Minibinder variants against Mucor glutathione S-transferase

The target is glutathione S-transferase from Mucor.

Target sequence: MSEFEGSKIYYFKNIGNNPILGRGDPLRLFFNDAGISFEYVRVTFAEWPEMKQKLIQDGHRMPTLPYLFTKENKFYGTTAPLLRYISKKLNKYIPKDPEEEYLADAYADLYLDWMSKWVEAFLSKESDAMSNYENEYCASQHANWNNILGDKKGPFIFGDEISYTDFLLYHQLNNDFGAKVNADKYPRIAEFVKAIQNRPSLQKHFETEKKEFNDIQNEKDQ

Starting binder sequence: SEAEVDFFVRQILSLMWSKEVKAIARSNLSAEEKKEAIRKELKKFADKHLTEEEAKSLFELIKTNKFLGIFYEAMMDAVIDGNLFSYLRR

In silico complex, binder last:
Amino acid sequence: MSEFEGSKIYYFKNIGNNPILGRGDPLRLFFNDAGISFEYVRVTFAEWPEMKQKLIQDGHRMPTLPYLFTKENKFYGTTAPLLRYISKKLNKYIPKDPEEEYLADAYADLYLDWMSKWVEAFLSKESDAMSNYENEYCASQHANWNNILGDKKGPFIFGDEISYTDFLLYHQLNNDFGAKVNADKYPRIAEFVKAIQNRPSLQKHFETEKKEFNDIQNEKDQ
Amino acid sequence: SEAEVDFFVRQILSLMWSKEVKAIARSNLSAEEKKEAIRKELKKFADKHLTEEEAKSLFELIKTNKFLGIFYEAMMDAVIDGNLFSYLRR
Repeated sequence: MSEFEGSKIYYFKNIGNNPILGRGDPLRLFFNDAGISFEYVRVTFAEWPEMKQKLIQDGHRMPTLPYLFTKENKFYGTTAPLLRYISKKLNKYIPKDPEEEYLADAYADLYLDWMSKWVEAFLSKESDAMSNYENEYCASQHANWNNILGDKKGPFIFGDEISYTDFLLYHQLNNDFGAKVNADKYPRIAEFVKAIQNRPSLQKHFETEKKEFNDIQNEKDQ
Repeated sequence: SEAEVDFFVRQILSLMWSKEVKAIARSNLSAEEKKEAIRKELKKFADKHLTEEEAKSLFELIKTNKFLGIFYEAMMDAVIDGNLFSYLRR
């Protein structure tokens, strides 16, 4: 049906025990919610340099992860720009009002900034880097996003209809804390998370995610 | 082992993302001078953050383990070319 049906999405396998690390996961959430079939192809760090050179040789100008090939072998790269593009082609998952479309772009930038701060903390050798991130930067993001969500009736960023930005926000929350939040302090984030987690269209995705975490844990225990 | 290689991949990422390596990447040094400076930073990093046995394993695996050696050299090249974020983030 969609030209994206049967796509192959490529992203890194994992670092340590985290199979949802990084910017590939919002693509999986989006595709599963939209009911578009896909294969999620895991790439190791060792495989990537040669794969990247192949993409360059084939003429692709955004040879970075994540990337996507359609069944017809059309190449697409990145995360938020790709989700925005697909949303427009589906005429769904994007606000129609120009001001809200501007906010969606801005919120995608906030998501990228947040992921960057997490990466810096994750890779830092300072013993308190992760706790400082959690108690300072991440806490400020929770407060801000609770306010943003509160500006609308909810449960989503722009109201009762989900957009591509909701998958970005959910992924960051899930990456940090398994999407567990202080519901007394951040009731609108808690409502948002519950709304995402209860979507019938995403139940298979969450089963897959659970299996991935279990499989990685079993490999470590052996 | 895969767990050991994964540990060292994370250590190499931490080094390449450090303030010291970023400063080297931004410098006016030649590509070869940047590589040498980063190798010195690797040794300082290992002395500061790794046990003696871990450091010995790291340097041996960079030379003998195809996966870790290829990864290290790709990261070195990405840092020097200013493409580190493109290699990892996109």

All structures and effects on binding described here are computed predictions, not measurements.

Problem: The starting binder is the first baseline. What follows from F to I at position 45 with Y to L at position 87?

Solution: The pair is expected to reduce affinity, so the baseline stays. Neither binder is placed reliably on the target, so contacts cannot explain the difference.

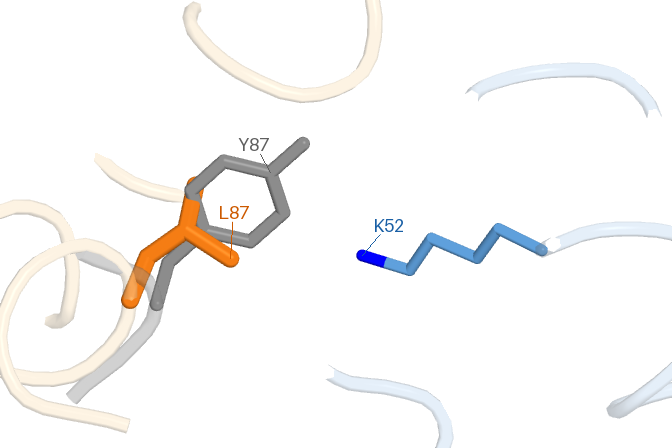
Y to L at position 87 near target K52, with the old binder overlaid on the new pose (old side chain gray, new orange, target blue). In every panel, a dashed line is a polar contact in that particular model; only those that persist from model to model count as bonds in the text.

Problem: How does the binder fare with F to E at both positions 67 and 85?

Solution: The modelled interface improves greatly, and this design becomes the baseline. The binder now takes a definite position, with E67 against target A46, close to the like-charged target E47, and E85 grazing target S116. Neither mutation can be credited alone.

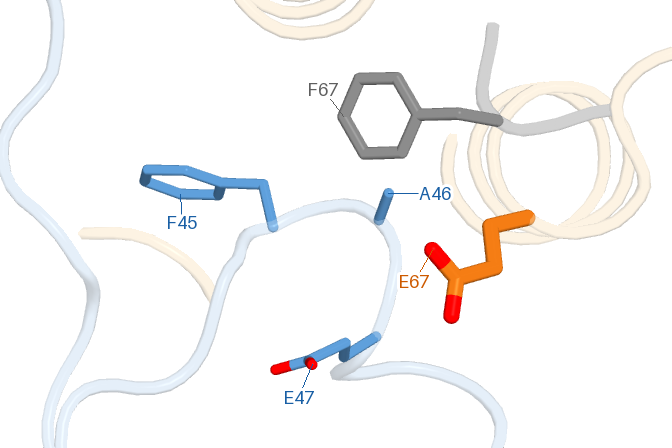
F to E at position 67, beside target F45, A46 and E47.

Problem: What about L to V at position 13 with E to D at position 67?

Solution: This design is expected to reduce affinity sharply, and it has no reliable placement. Binder L13, in helix 1, had rested on target F45 and L123, and E67 on target A46. Shorter side chains may fail to reach these partners.

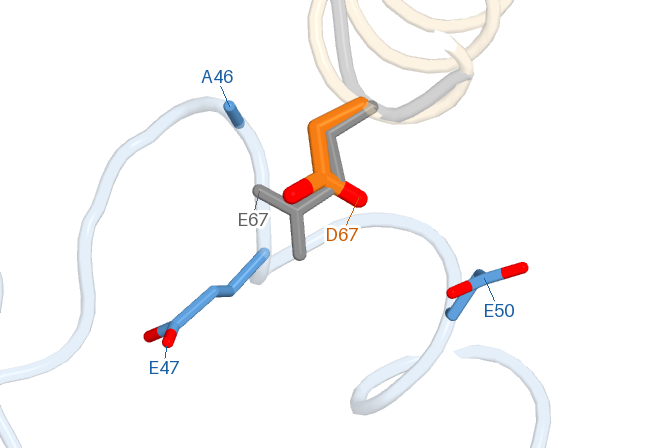
E to D at position 67, overlaid on the earlier pose near target A46, E47 and E50.

Problem: What does E to K at position 67 do alone?

Solution: It is expected to enhance affinity greatly and joins the baseline. This helix 5 residue still lies against target A46, and reversing its charge probably relieves repulsion from target E47. Elsewhere, binder Y87 gains contact with target P49, while L88 and R90 form backbone-to-backbone hydrogen bonds with target L65.

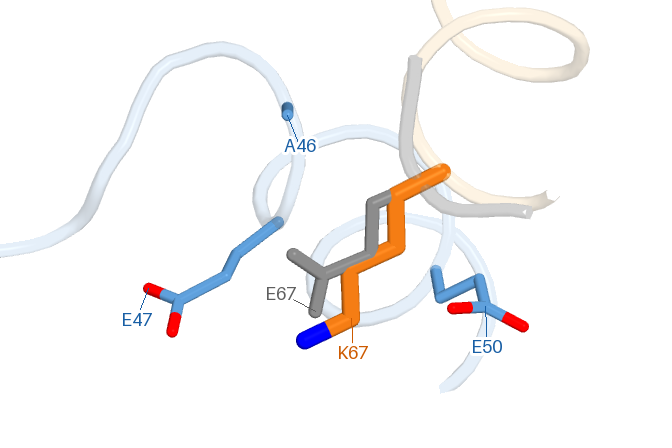
E to K at position 67, beside target A46, E47 and E50.

Problem: How do L to Q at position 13 and K to I at position 66 compare with the baseline?

Solution: The modelled interface deteriorates severely, leaving the binder's placement uncertain. Binder K66 only brushed target E50, so the likelier cause is polar glutamine facing hydrophobic target F45 and L123.

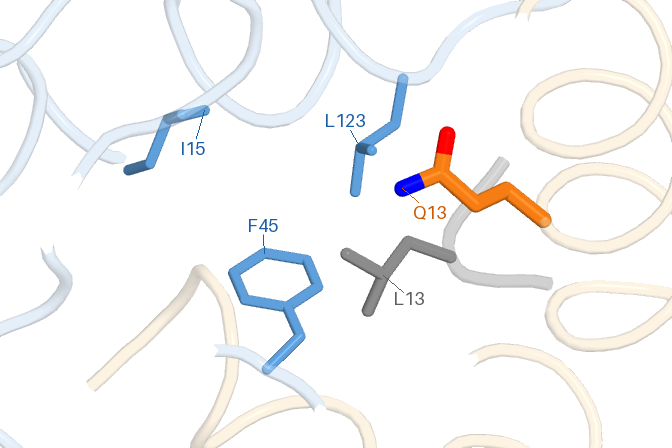
L to Q at position 13, with target I15, F45 and L123.

Problem: What happens with F to M at position 71 and R to T at position 90?

Solution: Predicted affinity falls steeply. Binder M71 keeps target F45 and A46 but loses P49. At the binder's tip, T90 bonds to the backbone of target R23, whereas R90 held T64 and L65. Binder L88 also loses its bond to L65, suggesting a shifted tail.

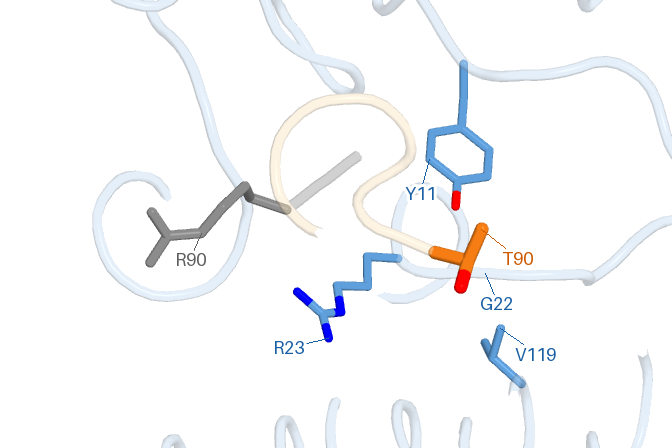
R to T at position 90, old binder overlaid, near target Y11, R23 and V119.

Problem: What is the effect of F to W at position 45 with R to S at position 90?

Solution: The modelled interface deteriorates greatly. Binder W45 meets target K125 as phenylalanine did, but S90 only skims target Y11 and R23, and the tail's bonds to target L65 disappear. This points to position 90 without isolating it.

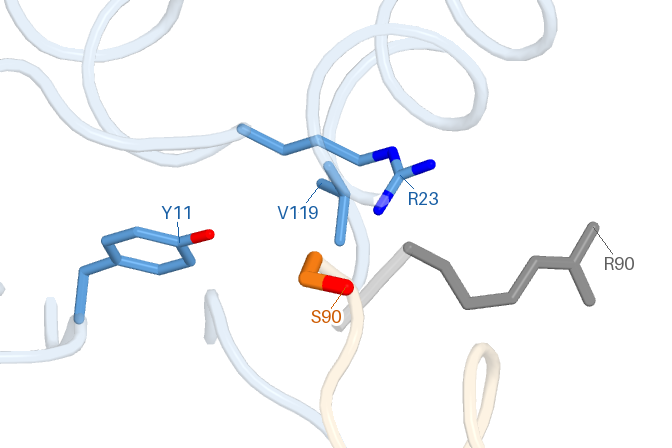
R to S at position 90, old binder overlaid, near target Y11, R23 and V119.

Problem: How does a design with Y to D at position 87 and R to I at position 89 fare?

Solution: It is expected to reduce affinity. Binder Y87 lay against target W48, P49 and K52, whereas D87 offers only a salt bridge to K52. I89 removes a positive charge beside target R23 and reaches V119, but the tail again releases target L65.

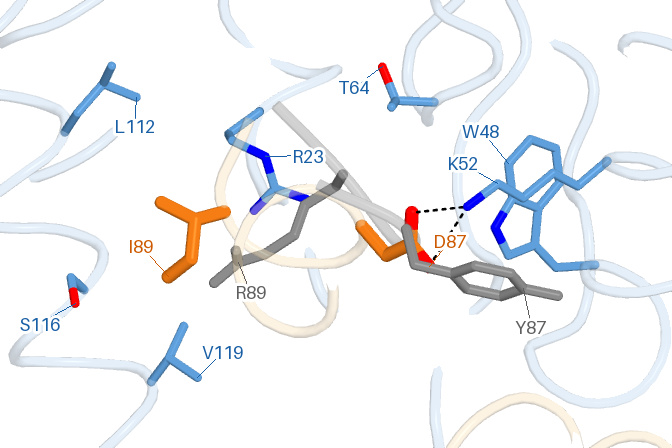
Y to D at position 87 and R to I at position 89, old binder overlaid, near target R23, W48, K52 and V119.

Problem: What comes of E to L at position 85 with L to I at position 88?

Solution: These helix 6 mutations are expected to reduce affinity strongly. Binder E85 lightly touched target R23 and S116, while L85 finds no stable partner. I88 keeps target F45 but loses leucine's contact with F12 and backbone bonds to T64 and L65, perhaps because it branches nearer the backbone.

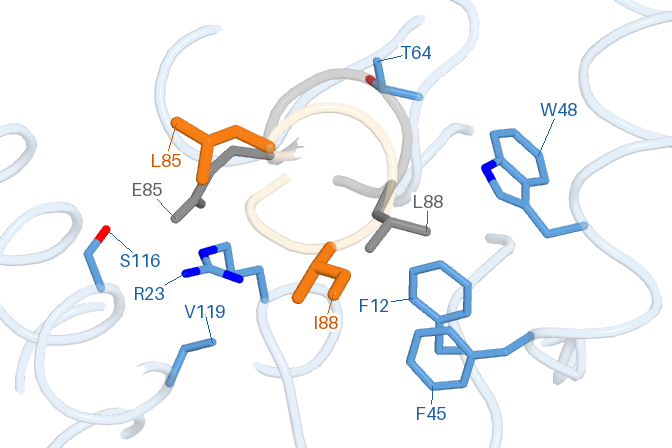
E to L at position 85 and L to I at position 88, with target F12, F45, T64 and S116.

Problem: What does Y to L at position 87 do by itself?

Solution: The modelled interface deteriorates sharply. Leucine merely grazes target R23 and K52, giving up tyrosine's contacts with W48 and P49, and the tail's bonds to target L65 vanish. The broad tyrosine ring plausibly helps seat the whole tail.

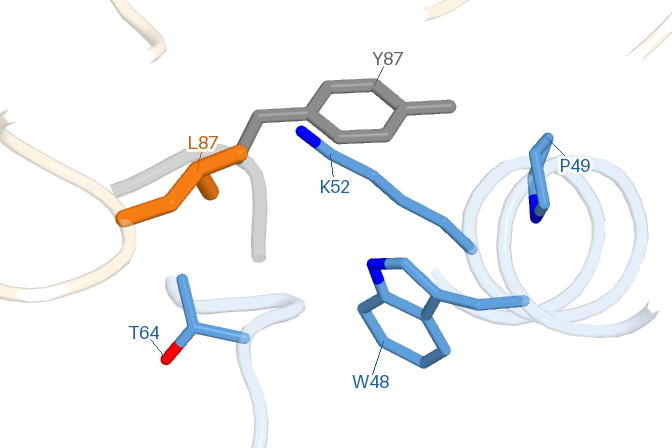
Y to L at position 87, beside target W48, P49 and K52.

Problem: What follows from R to M at position 10 with W to I at position 17?

Solution: A large loss of affinity is predicted. Binder M10 keeps target I15 and F122 and adds L123, but loses the hydrogen bond to F122. Binder W17 covered target V119, E120 and L123, whereas the smaller I17 reaches only L123. Either mutation may contribute.

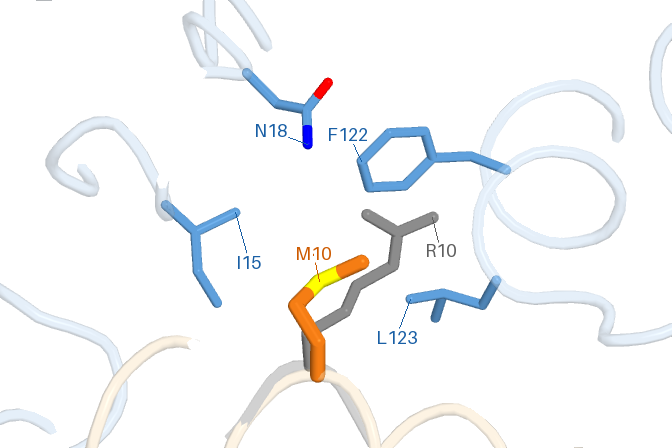
R to M at position 10, with target I15, F122 and L123.

Problem: How does S to Y at position 14 affect the design?

Solution: It is expected to reduce affinity greatly. Serine's hydrogen bond to the backbone of target L123 gives way to ring contacts with L123 and K125. Binder R10 and Q11 also lose their hydrogen bonds to target F122 and K125, suggesting that the bulk displaces helix 1.

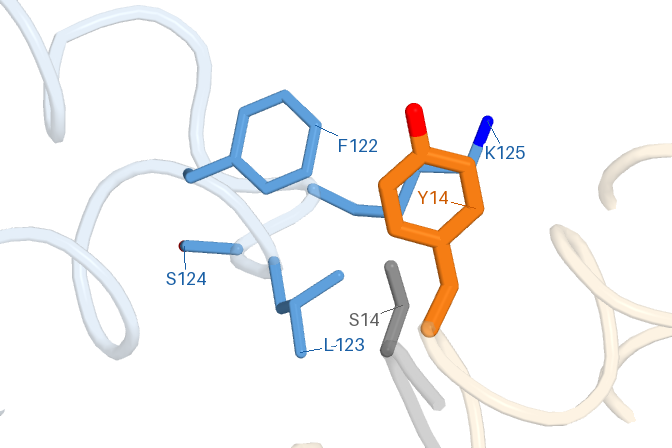
S to Y at position 14, beside target F122, L123 and K125.

Problem: What about Q to W at position 11 with R to H at position 90?

Solution: The modelled interface deteriorates severely, and no dependable binding position emerges. Binder Q11 had hydrogen-bonded to target K125, and R90 to target T64 and L65. The two effects cannot be separated.

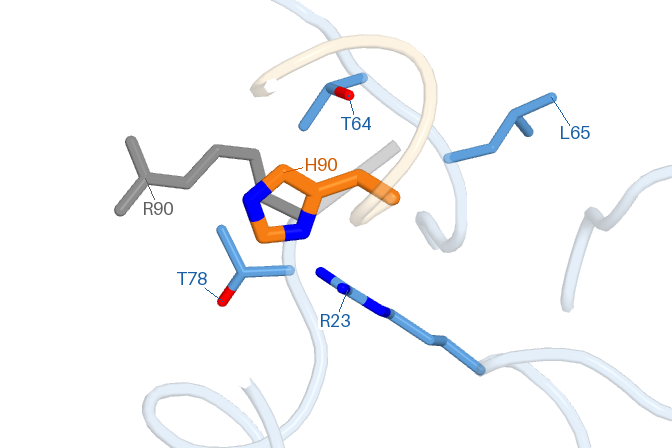
R to H at position 90, overlaid on the earlier pose near target T64, L65 and T78.

Problem: What happens with W to R at position 17 and S to Q at position 86?

Solution: Expected affinity drops steeply, and the binder cannot be placed with confidence. Binder S86 had a backbone hydrogen bond with target T64. Losing the tryptophan over hydrophobic target V119 and L123 is a plausible cause, though not an isolated one.

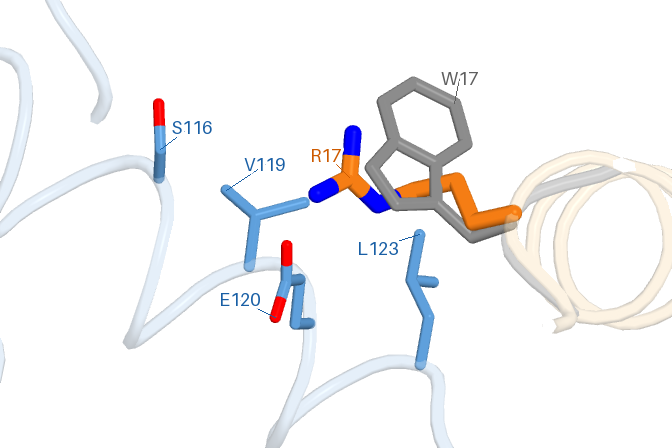
W to R at position 17, overlaid on the earlier pose near target V119, E120 and L123.

Problem: How does the binder fare with R to F at both positions 10 and 89?

Solution: The pair is expected to enhance affinity and enters the baseline. Binder F10 keeps target I15 and F122, trading a hydrogen bond for contact with L123. F89 removes a like charge beside target R23 and nestles among Y11, F12, R23 and V119. Binder E85 also gains a hydrogen bond to target S116. Added hydrophobic contact and less repulsion probably help, but each mutation's share is unknown.

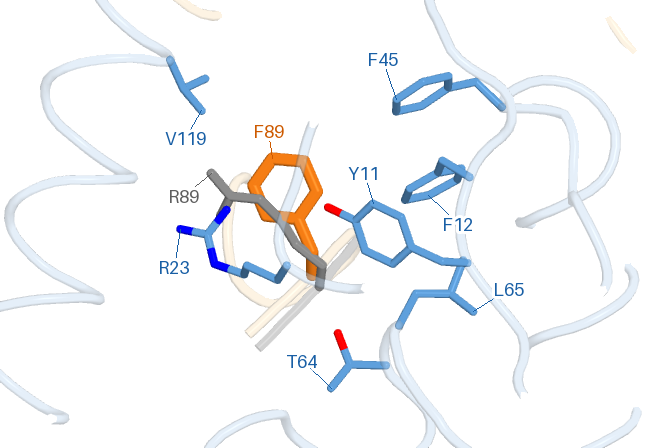
R to F at position 89, among target Y11, F12, R23 and V119.

Problem: What does F to W at position 89 do?

Solution: Predicted affinity is essentially unchanged, so the baseline keeps F89. Tryptophan retains target F12, R23 and V119 and exchanges Y11 for F45, suggesting that either ring suits this site.

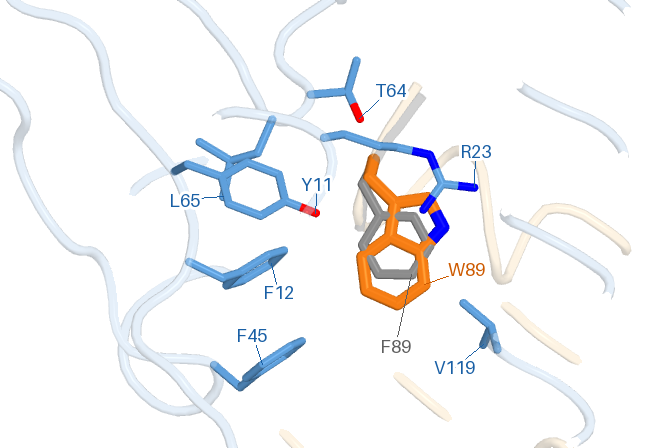
F to W at position 89, among target Y11, F12, R23 and F45.

Problem: What comes of L to F at position 13 with F to D at position 89?

Solution: The modelled interface deteriorates. Binder F13 keeps target F45 and L123 and adds I15. D89 hydrogen-bonds to target Y11 and forms a salt bridge with R23, but leaves F12 and V119, while binder D6 loses its salt bridge to target K13. The new contacts apparently fail to offset these losses.

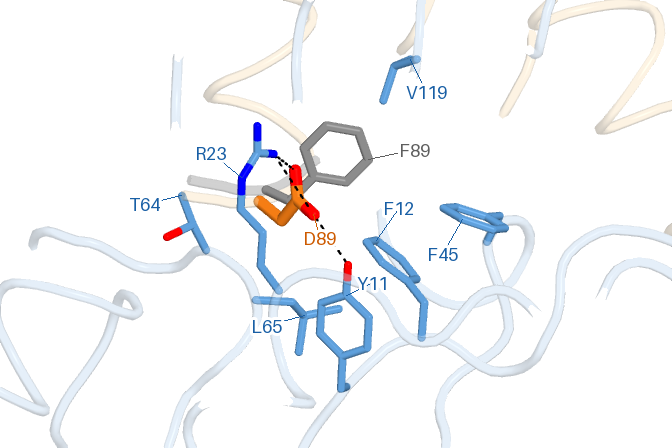
F to D at position 89, among target Y11, F12, R23 and V119.

The best design overall carries R to F at positions 10 and 89, F to K at position 67 and F to E at position 85. Together these are expected to enhance affinity greatly over the start.

Final binder sequence: SEAEVDFFVFQILSLMWSKEVKAIARSNLSAEEKKEAIRKELKKFADKHLTEEEAKSLFELIKTNKKLGIFYEAMMDAVIDGNLESYLFR

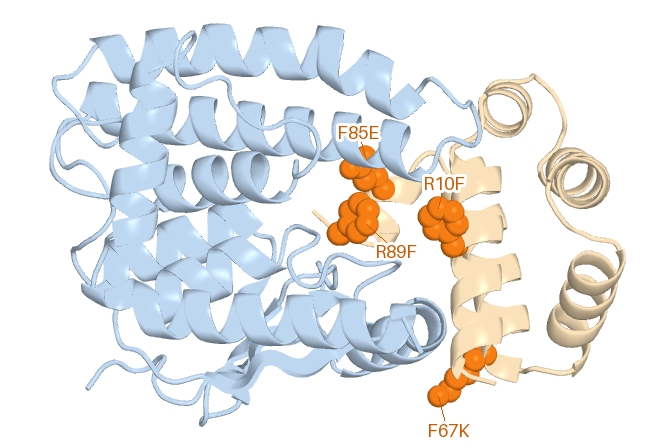
The final complex, with the target pale blue, the binder pale orange and side chains that differ from the start as orange spheres.

The predictions favor a binder whose helix 1 lays hydrophobic F10, L13 and W17 across target I15, F45, V119, F122 and L123, with a small hydrogen-bonding serine at position 14. Around this patch, binder E2 and D6 pair with target K13, Q11 with target K125, and K22 with target E120. In helix 5, they favor lysine over an acid at position 67, beside target E47, and retain aromatic F71 against target F45, A46 and P49.

At the binder's far end, they favor E85 by target R23 and S116, tyrosine at 87 against target W48 and K52, leucine at 88 against target F12 and F45, and phenylalanine or tryptophan at 89. Binder L88 and R90 tie the tail to the backbone of target L65. The changes to avoid are bulk at position 14 and loss of the ring at 87. Paired mutations also argue, less firmly, against smaller or polar residues at 13 and 17, an acid at 89, and replacing L88 or R90.